# Editing a minibinder against a DinB-like protein

A phenylalanine on one of the target's helices offers its aromatic ring to the binder, with a second phenylalanine next door and polar and charged residues nearby. The target is a DinB-like domain-containing protein from Gammaproteobacteria bacterium RBG_16_66_13, and the binder is a helical minibinder of 84 residues. All structures and binding outcomes here are computed predictions, not laboratory measurements.

Target sequence: MSEASHLADALLGLYSAPDHGWFVPITVSTAGLEPEQAARVPSPRFNSVWGTVNHVRFWQEYGFFRLQGQEVDRVALGADDGWPPPPELPDRAAWETDLQRALDSNRSLADLVAAFRDSDLGEPYASGRPARYQLIQGIIAHNSYHSCEIISIRHMLGLWLERT

Starting binder: GFDLFGIAQGVFKVVKDFRKLKAANPDLSDEELEELAKEQAKEAIKESSNGKYDDDDMEEIEGTDAFQAAFDNALANYSSNPDD

The two are predicted to dock like this:
Amino acid sequence: MSEASHLADALLGLYSAPDHGWFVPITVSTAGLEPEQAARVPSPRFNSVWGTVNHVRFWQEYGFFRLQGQEVDRVALGADDGWPPPPELPDRAAWETDLQRALDSNRSLADLVAAFRDSDLGEPYASGRPARYQLIQGIIAHNSYHSCEIISIRHMLGLWLERT
Amino acid sequence: GFDLFGIAQGVFKVVKDFRKLKAANPDLSDEELEELAKEQAKEAIKESSNGKYDDDDMEEIEGTDAFQAAFDNALANYSSNPDD
């Protein structure tokens, strides 16, 4: 398997495979929440689960454009600061839509990564920027980092996950 | 507004395989091939929208800077073999 294929597999598997064995993936850490629970902020300096899902989505979508060498307006992706807010009136359709958007951006990003040649991975993703492999590894790590944050938020709110 | 990422995703899905499309259609001119790729990209965007976009929306999307920028960028990345 190519390096690109291994990175794509990691991007997918560490996001959504419930039994990968290292940590709770985002598809599991977000499971079973009502929309109002997902939107709840546990304390003024903390994020909500929903906001964290949107933040993960934002960076995956941004990475999708930038790895291809395309500029993109961060406001058009939902927020200049990388934290697109949940809707003011949370409902189930909106929550499920944003969960699906984050999942779709992960899958699309993995498809893009798998299409690179290994020689492309060592090149800057844009002039003066890090190598593509560094951006890809950064997004993979960022997703696991925020899945831990999601679990922590749930625990602060008493919304325990069943451990396996 | 239209879903910026959904447009880019649909374009990528089709144009990443542009060389396969060319090989499957050896009698098409470059212009005809690009038009075919645009039609397939519109269909991919529409299909991914789960009924959010109709055919009129797809015509409008094709006219946007977002679609054209994504399409031109993807062609630049995938239309030629760097080893040829």
């Amino acid at each position: 398997m190519s390096e690109a294929s291994h990175l794509a597999d990691a991007l997918l598997g560490l996001y959504s495979a419930p039994d990968h064995g290292w940590f709770v993936p985002i598809t599991v850490s977000t499971a079973g929440l009502e929309p109002e629970q997902a939107a709840r902020v546990p304390s003024p300096r903390f994020n909500s689960v929903w906001g964290t899902v949107n933040h993960v989505r934002f960076w995956q979508e941004y990475g999708f454009f930038r790895l291809q060498g395309q500029e993109v307006d961060r406001v058009a992706l939902g927020a200049d600061d990388g934290w697109p807010p949940p809707p003011e009136l949370p409902d189930r359709a909106a929550w499920e839509t944003d969960l699906q958007r984050a999942l779709d951006s992960n899958r699309s990003l993995a498809d893009l990564v798998a299409a690179f040649r290994d020689s492309d991975l060592g090149e800057p993703y844009a002039s003066g920027r890090p190598a593509r492999y560094q951006l890809i590894q950064g997004i993979i790590a960022h997703n696991s980092y925020h899945s831990c944050e999601i679990i922590s938020i749930r625990h602060m709110l008493g919304l325990w996950l069943e451990r396996t | 507004g239209f879903d910026l990422f959904g447009i880019a995703q649909g374009v990528f899905k089709v144009v990443k395989d542009f060389r396969k499309l060319k090989a499957a259609n050896p009698d098409l001119s470059d212009e005809e091939l690009e038009e075919l790729a645009k039609e397939q990209a519109k269909e991919a965007i529409k299909e991914s929208s789960n009924g959010k976009y109709d055919d009129d929306d797809m015509e409008e999307i094709e006219g946007t800077d977002a679609f054209q920028a994504a399409f031109d960028n993807a062609l630049a990345n995938y239309s030629s073999n760097p080893d040829d």

That ring belongs to target F64. At the start, F5, A8 and F12 of binder helix 1 lie against it, helix 4 meets target Q68 and Q70, and the binder's C-terminal loop reaches target R117. Each trial edits the running best, initially this design, and is compared with it.

## 1. F5S

F5S is predicted to compromise binding severely. In helix 1, binder F5 rests against target E61, F64, S105 and S108. With serine there, the binder can no longer be placed on the target with confidence. A small hydroxyl-bearing side chain probably cannot replace the broad nonpolar surface of the ring. The starting design remains the running best.

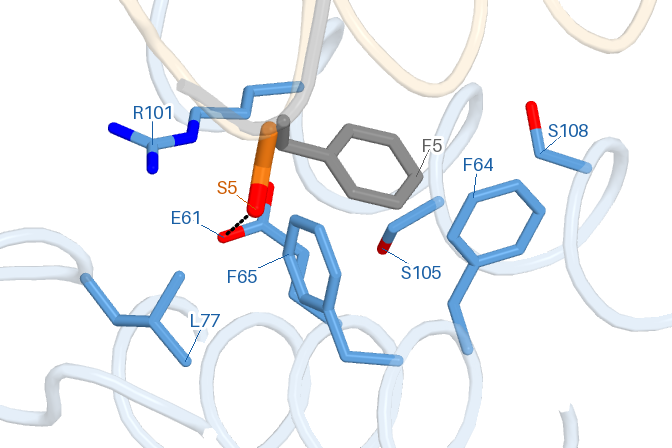
F5S near target E61, F64, F65, S105 and S108, with the old side chain in gray, the new one in orange and target residues in blue. These views use one predicted model apiece and draw its polar contacts as dashes; a bond that most other predictions lack is treated as absent in the text.

## 2. L4V

The short version for L4V: better predicted binding. Leucine at this helix 1 position leans on target F65, whereas valine meets target A76. The shorter, branched side chain stays hydrophobic and may fit this spot more comfortably, although the change of partner alone does not explain the gain. L4V is carried forward.

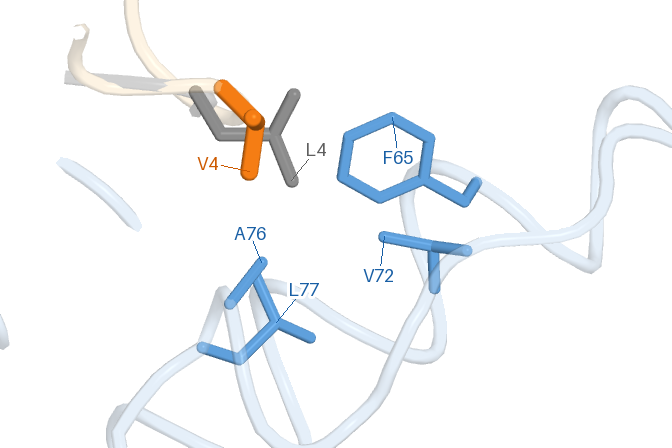
L4V beside target F65, V72, A76 and L77.

## 3. A69E+N81R

This trial evaluates A69E+N81R, and the result is modelled as a tighter binder than the running best. Binder position 69, in helix 4, only grazes target Q70 as either alanine or glutamate. In the binder's loop, N81 has no lasting partner, while R81 forms a salt bridge with target D120 and lies against target R117, despite their shared positive charge. Arginine's longer reach may help, but neither edit is tested alone. Both are carried forward.

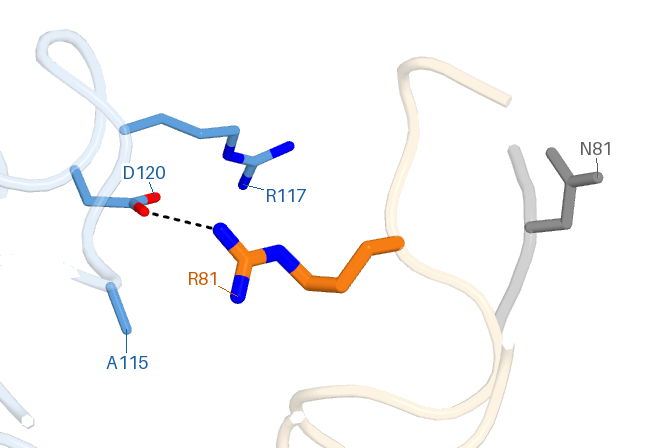
N81R near target A115, R117 and D120, with the old binder superimposed on the new pose.

## 4. P82E

For variant P82E, predicted affinity is similar to that of the running best. Proline in the binder's terminal loop only brushes target R117, and glutamate finds no consistent contact. There seems little to lose here, and placing an acid near an arginine does not guarantee a salt bridge. The edit is not kept.

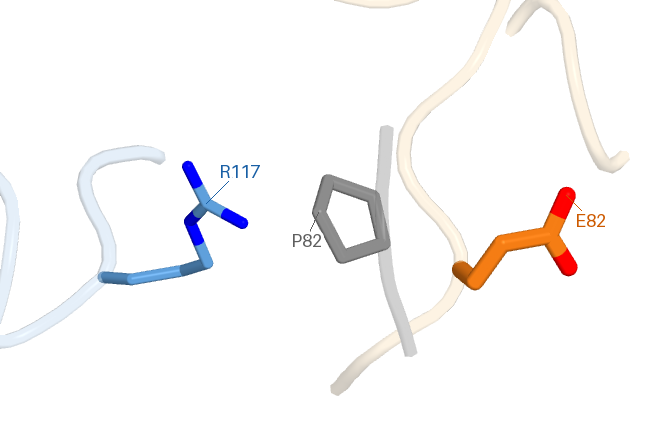
P82E with target R117.

## 5. Q9I+F12M

The Q9I+F12M substitutions sharply reduce predicted affinity. Both sit in helix 1, where binder Q9 lightly touches target F64 and S108, and binder F12 nestles among target F64, D111, L112 and A115. The variant has no reliable bound arrangement. Flexible methionine may fill the space less well than a flat ring, though isoleucine could also be responsible. Both edits are dropped.

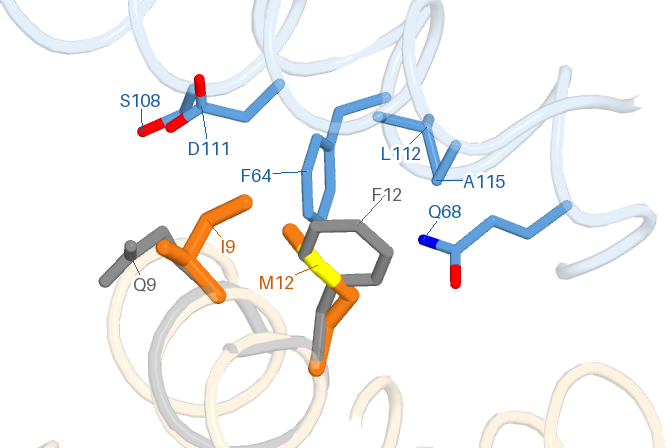
Q9I+F12M near target F64, S108, D111, L112 and A115, with the variant superimposed on the earlier design's pose.

## 6. F5M+A8M

In the predictions, F5M+A8M appears to weaken binding greatly. Before the edits, binder F5 covers target E61, F64, F65, S105 and S108, while binder A8, a helical turn away, sits against target F64 and F65. Afterwards, the binder's placement is uncertain. Losing the ring could leave a gap, and enlarging the alanine could push helix 1 away; the trial cannot separate these effects. The running best stands.

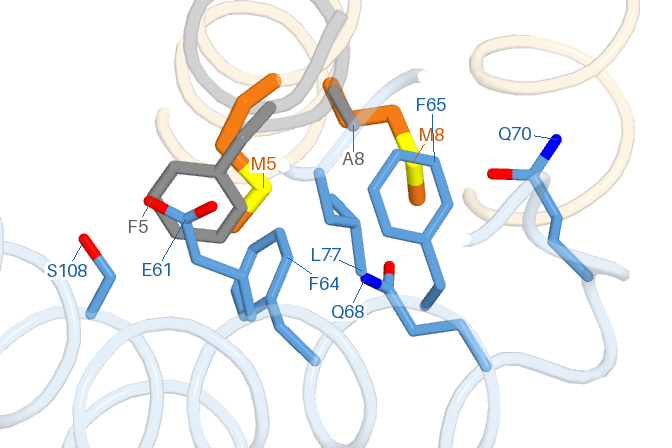
F5M+A8M among target E61, F64, F65, Q68 and S108.

## 7. E69R+A70S

In brief, E69R+A70S brings no expected change in binding. Binder position 69 skims target Q70 with either charge. Beside it in helix 4, serine turns alanine's faint contact with target Q70 into a hydrogen bond. Such a bond need not pay off, because both partners may give up bonds to water to form it. Neither edit is retained.

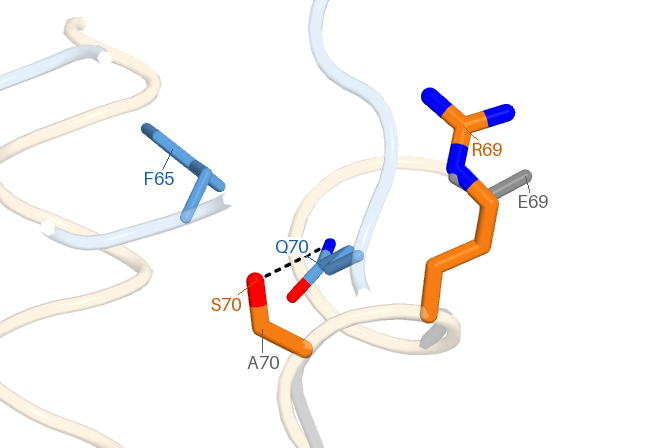
E69R+A70S beside target F65 and Q70.

## 8. Q9N+Y78F

With Q9N+Y78F, the design is predicted to bind more tightly than the running best. In helix 1, glutamine's marginal contacts give way to an asparagine that rests on target F64 and hydrogen-bonds to target S108. In helix 4, binder Y78 hardly reaches target L112 and A115, whereas F78 settles against both, along with target Q68 and F116. Elsewhere, binder V4 gains packing with target F65, and binder N77 with target Q68.

Removing tyrosine's hydroxyl plausibly lets the ring sit closer to a largely nonpolar patch, but the gain belongs to the pair. Both edits enter the running best.

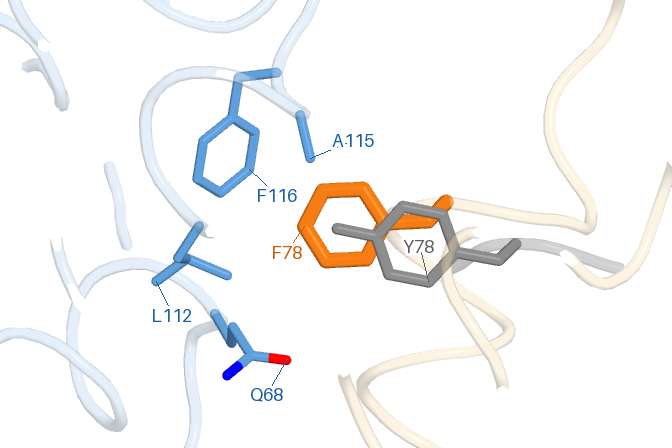
Y78F with target Q68, L112, A115 and F116.

## 9. E43K+A66V

Variant E43K+A66V has about the same computed affinity as the running best. Binder position 43, in helix 2, has no regular target partner in either form. In helix 4, A66 just reaches target Q70, while V66 makes a backbone hydrogen bond to it and meets target F65. Binder E69 and A70 also engage target Q70, but binder N73 and N77 lose their packing on target Q70 and Q68, respectively. Gains along one part of the helix may cancel losses along another. The edits are set aside.

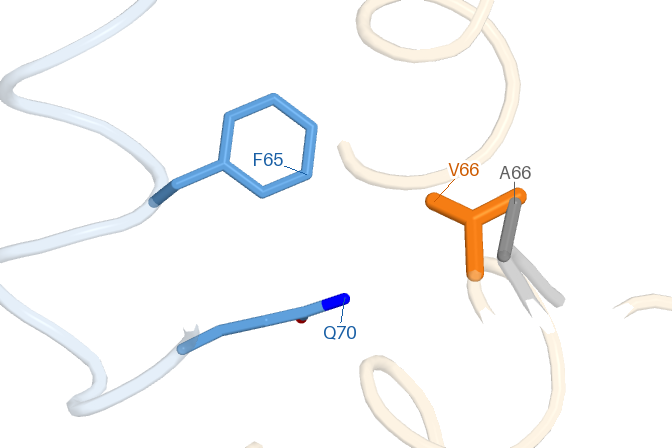
A66V next to target F65 and Q70.

## 10. E69K+D83E

The E69K+D83E substitutions are neutral for predicted affinity. In helix 4, lysine stays at the fringe of target Q70, as glutamate does. In the binder's loop, D83 has no stable contact and E83 only brushes target R117. Neither side chain seems engaged enough for the change to matter, and neither edit is kept.

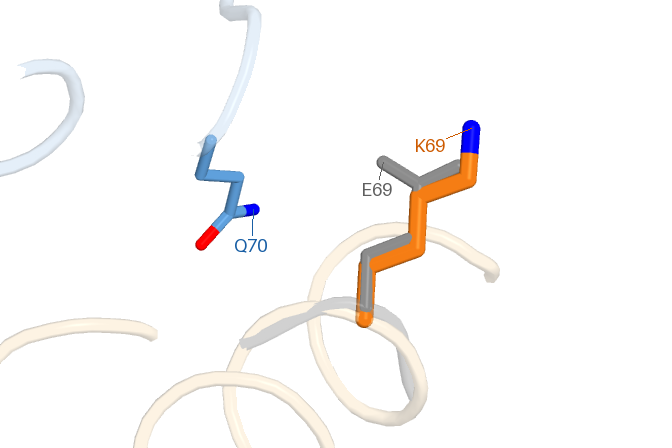
E69K near target Q70.

## 11. F18W

As modelled, F18W appears to be neutral for binding. Although binder position 18 belongs to helix 1, neither phenylalanine nor tryptophan there keeps contact with the target. A larger ring presumably adds nothing to an interface it does not reach. The running best retains F18.

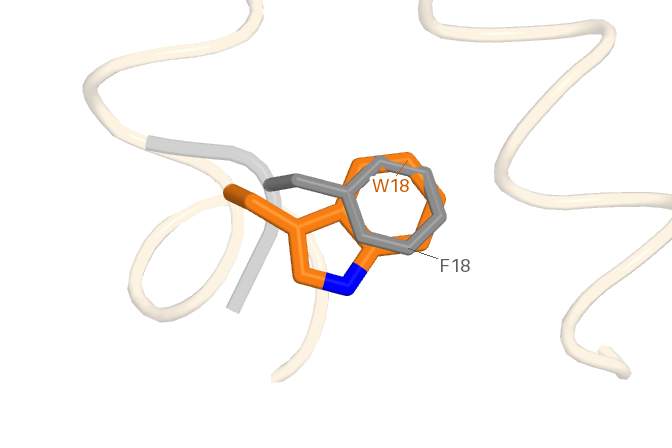
F18W, with no target residue close enough to be drawn.

## 12. N9R

The short version for N9R: likely no change in predicted binding. Binder N9 touches target F64 and hydrogen-bonds to target S108, while arginine simply lies against S108. That hydrogen bond therefore looks replaceable, and this helix 1 position accepts polar side chains of quite different lengths. N9 stays.

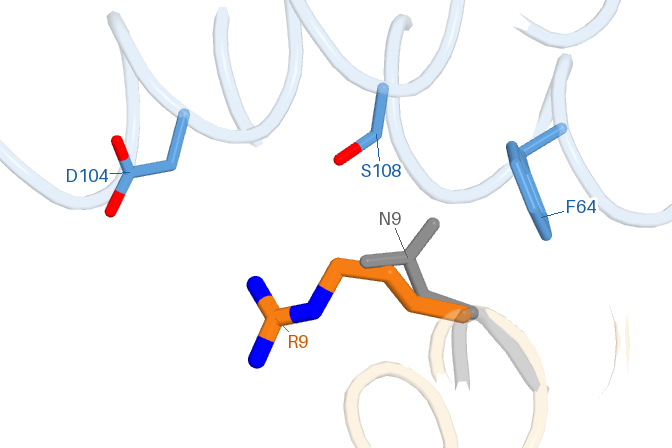
N9R beside target F64, D104 and S108.

## 13. F12L+F78L

Here the edits are F12L+F78L, and the result is predicted to be a far looser binder than the running best. Binder F12 lies against target F64 and D111, binder F78 against target Q68 and F116, and both converge on target L112 and A115. With leucines, no dependable complex emerges. Hydrophobic character alone seems insufficient: the size or flatness of a ring probably matters at one or both positions. Both phenylalanines stay.

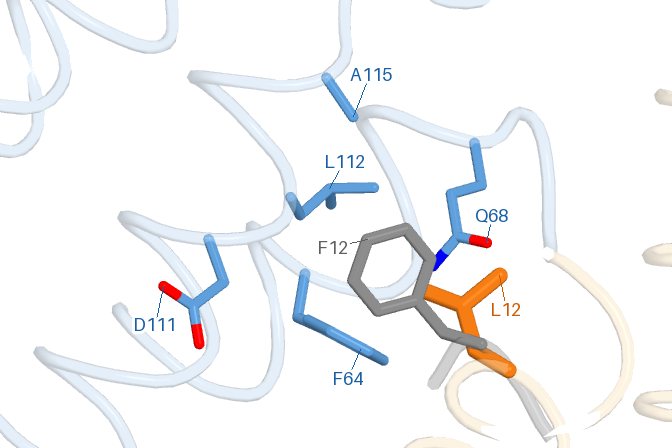
F12L among target F64, Q68, D111, L112 and A115.

## 14. F5Y+F12Y

For variant F5Y+F12Y, computed affinity is lower than that of the running best. Binder Y5 keeps target E61, F64 and F65 but loses S105 and S108. Binder Y12 keeps target F64, D111 and L112, loses A115, and hydrogen-bonds to the side chain and backbone of D111. Binder K16 also gains a salt bridge to target D111.

Meanwhile, binder A8, N73 and N77 lose packing on target F64, Q70 and Q68, respectively. The added hydroxyls seem to disturb the fit by more than the new polar bonds repay. Neither edit is adopted.

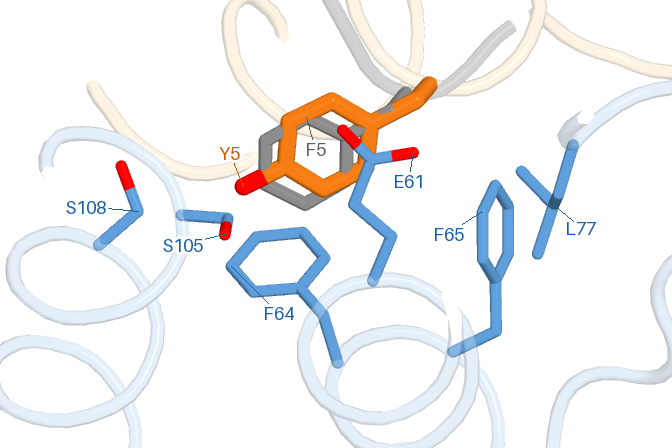
F5Y with target E61, F64, F65, S105 and S108.

## 15. F5Y+F78L

The F5Y+F78L substitutions greatly reduce modelled affinity. Binder Y5 again loses target S105 and S108, and binder L78 holds none of the ring's contacts with target Q68, L112, A115 and F116. Packing also disappears between binder A8 and target F64, and between binder N77 and target Q68. Binder R81 gains contact with target F116 and a hydrogen bond to the backbone of target A115, apparently too little to compensate.

The steeper fall than in trial 14 suggests that binder F78 matters, though neither trial isolates an edit. The running best is unchanged.

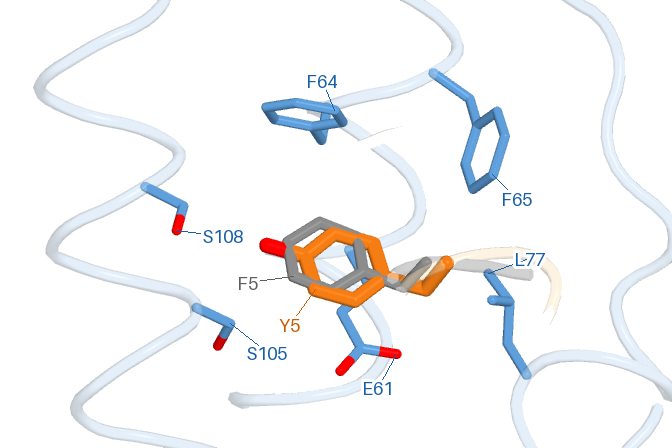
F5Y near target E61, F64, F65, L77, S105 and S108.

## 16. R81N+D84Q

R81N+D84Q appears to leave predicted binding about where it is. In the binder's loop, R81 forms a salt bridge with target D120, and D84 with target R117. Both bridges vanish: N81 still lies against target R117, and Q84 only grazes it. Relief of repulsion between the arginines may offset the loss, or these bridges may be worth little in water. Either way, this cautions against crediting trial 3 to its salt bridge. The edits are not carried forward.

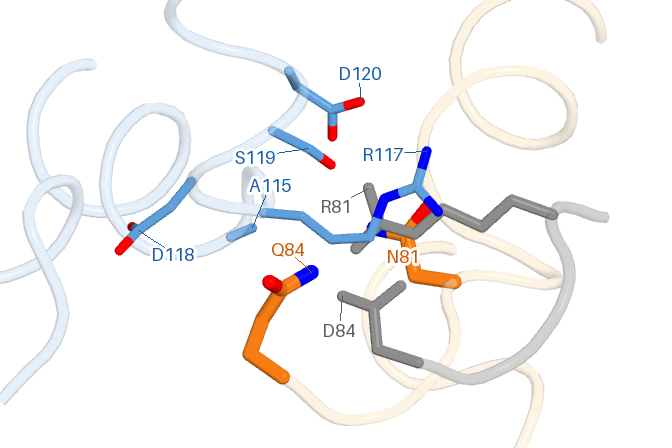
R81N+D84Q near target A115, R117 and D120, with the old binder superimposed on the new pose.

## 17. A8R+A70V

In short, A8R+A70V gives much worse predicted binding. Binder A8 tucks its methyl group against target F64 and F65, while A70 in helix 4 scarcely meets target Q70. The variant cannot be positioned with confidence. A long, charged arginine probably crowds the target's rings, consistent with the methionine in trial 6, although each comes with another edit. Valine, which favors helices less than alanine, may contribute. Both edits are discarded.

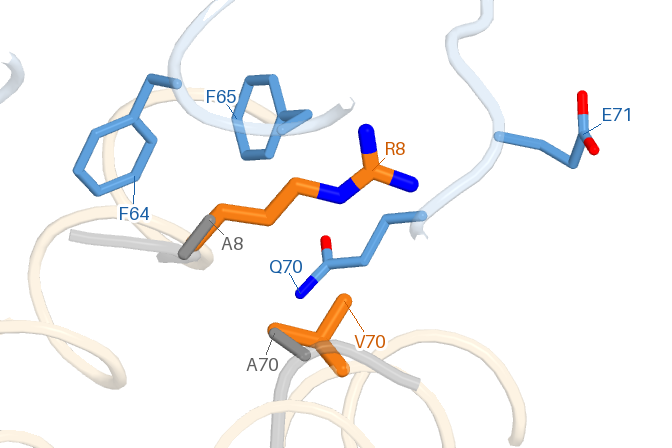
A8R+A70V beside target F64, F65, Q70 and E71.

## What this target wants from a binder

The overall best is the design from trial 8, carrying L4V+Q9N+A69E+Y78F+N81R. It is predicted to bind far better than the start, and its interface is modelled with confidence.

Final binder: GFDVFGIANGVFKVVKDFRKLKAANPDLSDEELEELAKEQAKEAIKESSNGKYDDDDMEEIEGTDAFQEAFDNALANFSSRPDD

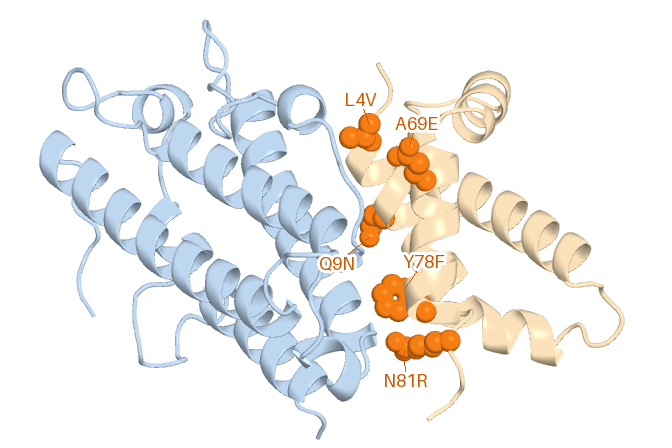
The whole final complex, with the target in pale blue, the binder in pale orange and side chains that differ from the start as orange spheres.

The predictions favor a closely fitted nonpolar face over target F64, F65, L112 and A115. Phenylalanines at binder positions 5, 12 and 78 appear to carry it, with a small alanine at 8 and valine preferred to leucine at 4. The evidence is most direct for positions 4 and 5, since the others change only in paired edits.

Around this core, the predictions allow more freedom. Binder position 9 accepts asparagine or arginine, and 69 takes either charge. Binder N73 and N77, never edited, meet target Q70 and Q68, with N77 also hydrogen-bonding to target R132. Binder R81 and D84 pair with target D120 and R117, though neutral amides at both positions do about as well.

The predictions argue against shrinking the core rings, adding hydroxyls to them or putting bulk at binder position 8. Above all, they favor preserving the aromatic packing over gaining hydrogen bonds or salt bridges at its expense.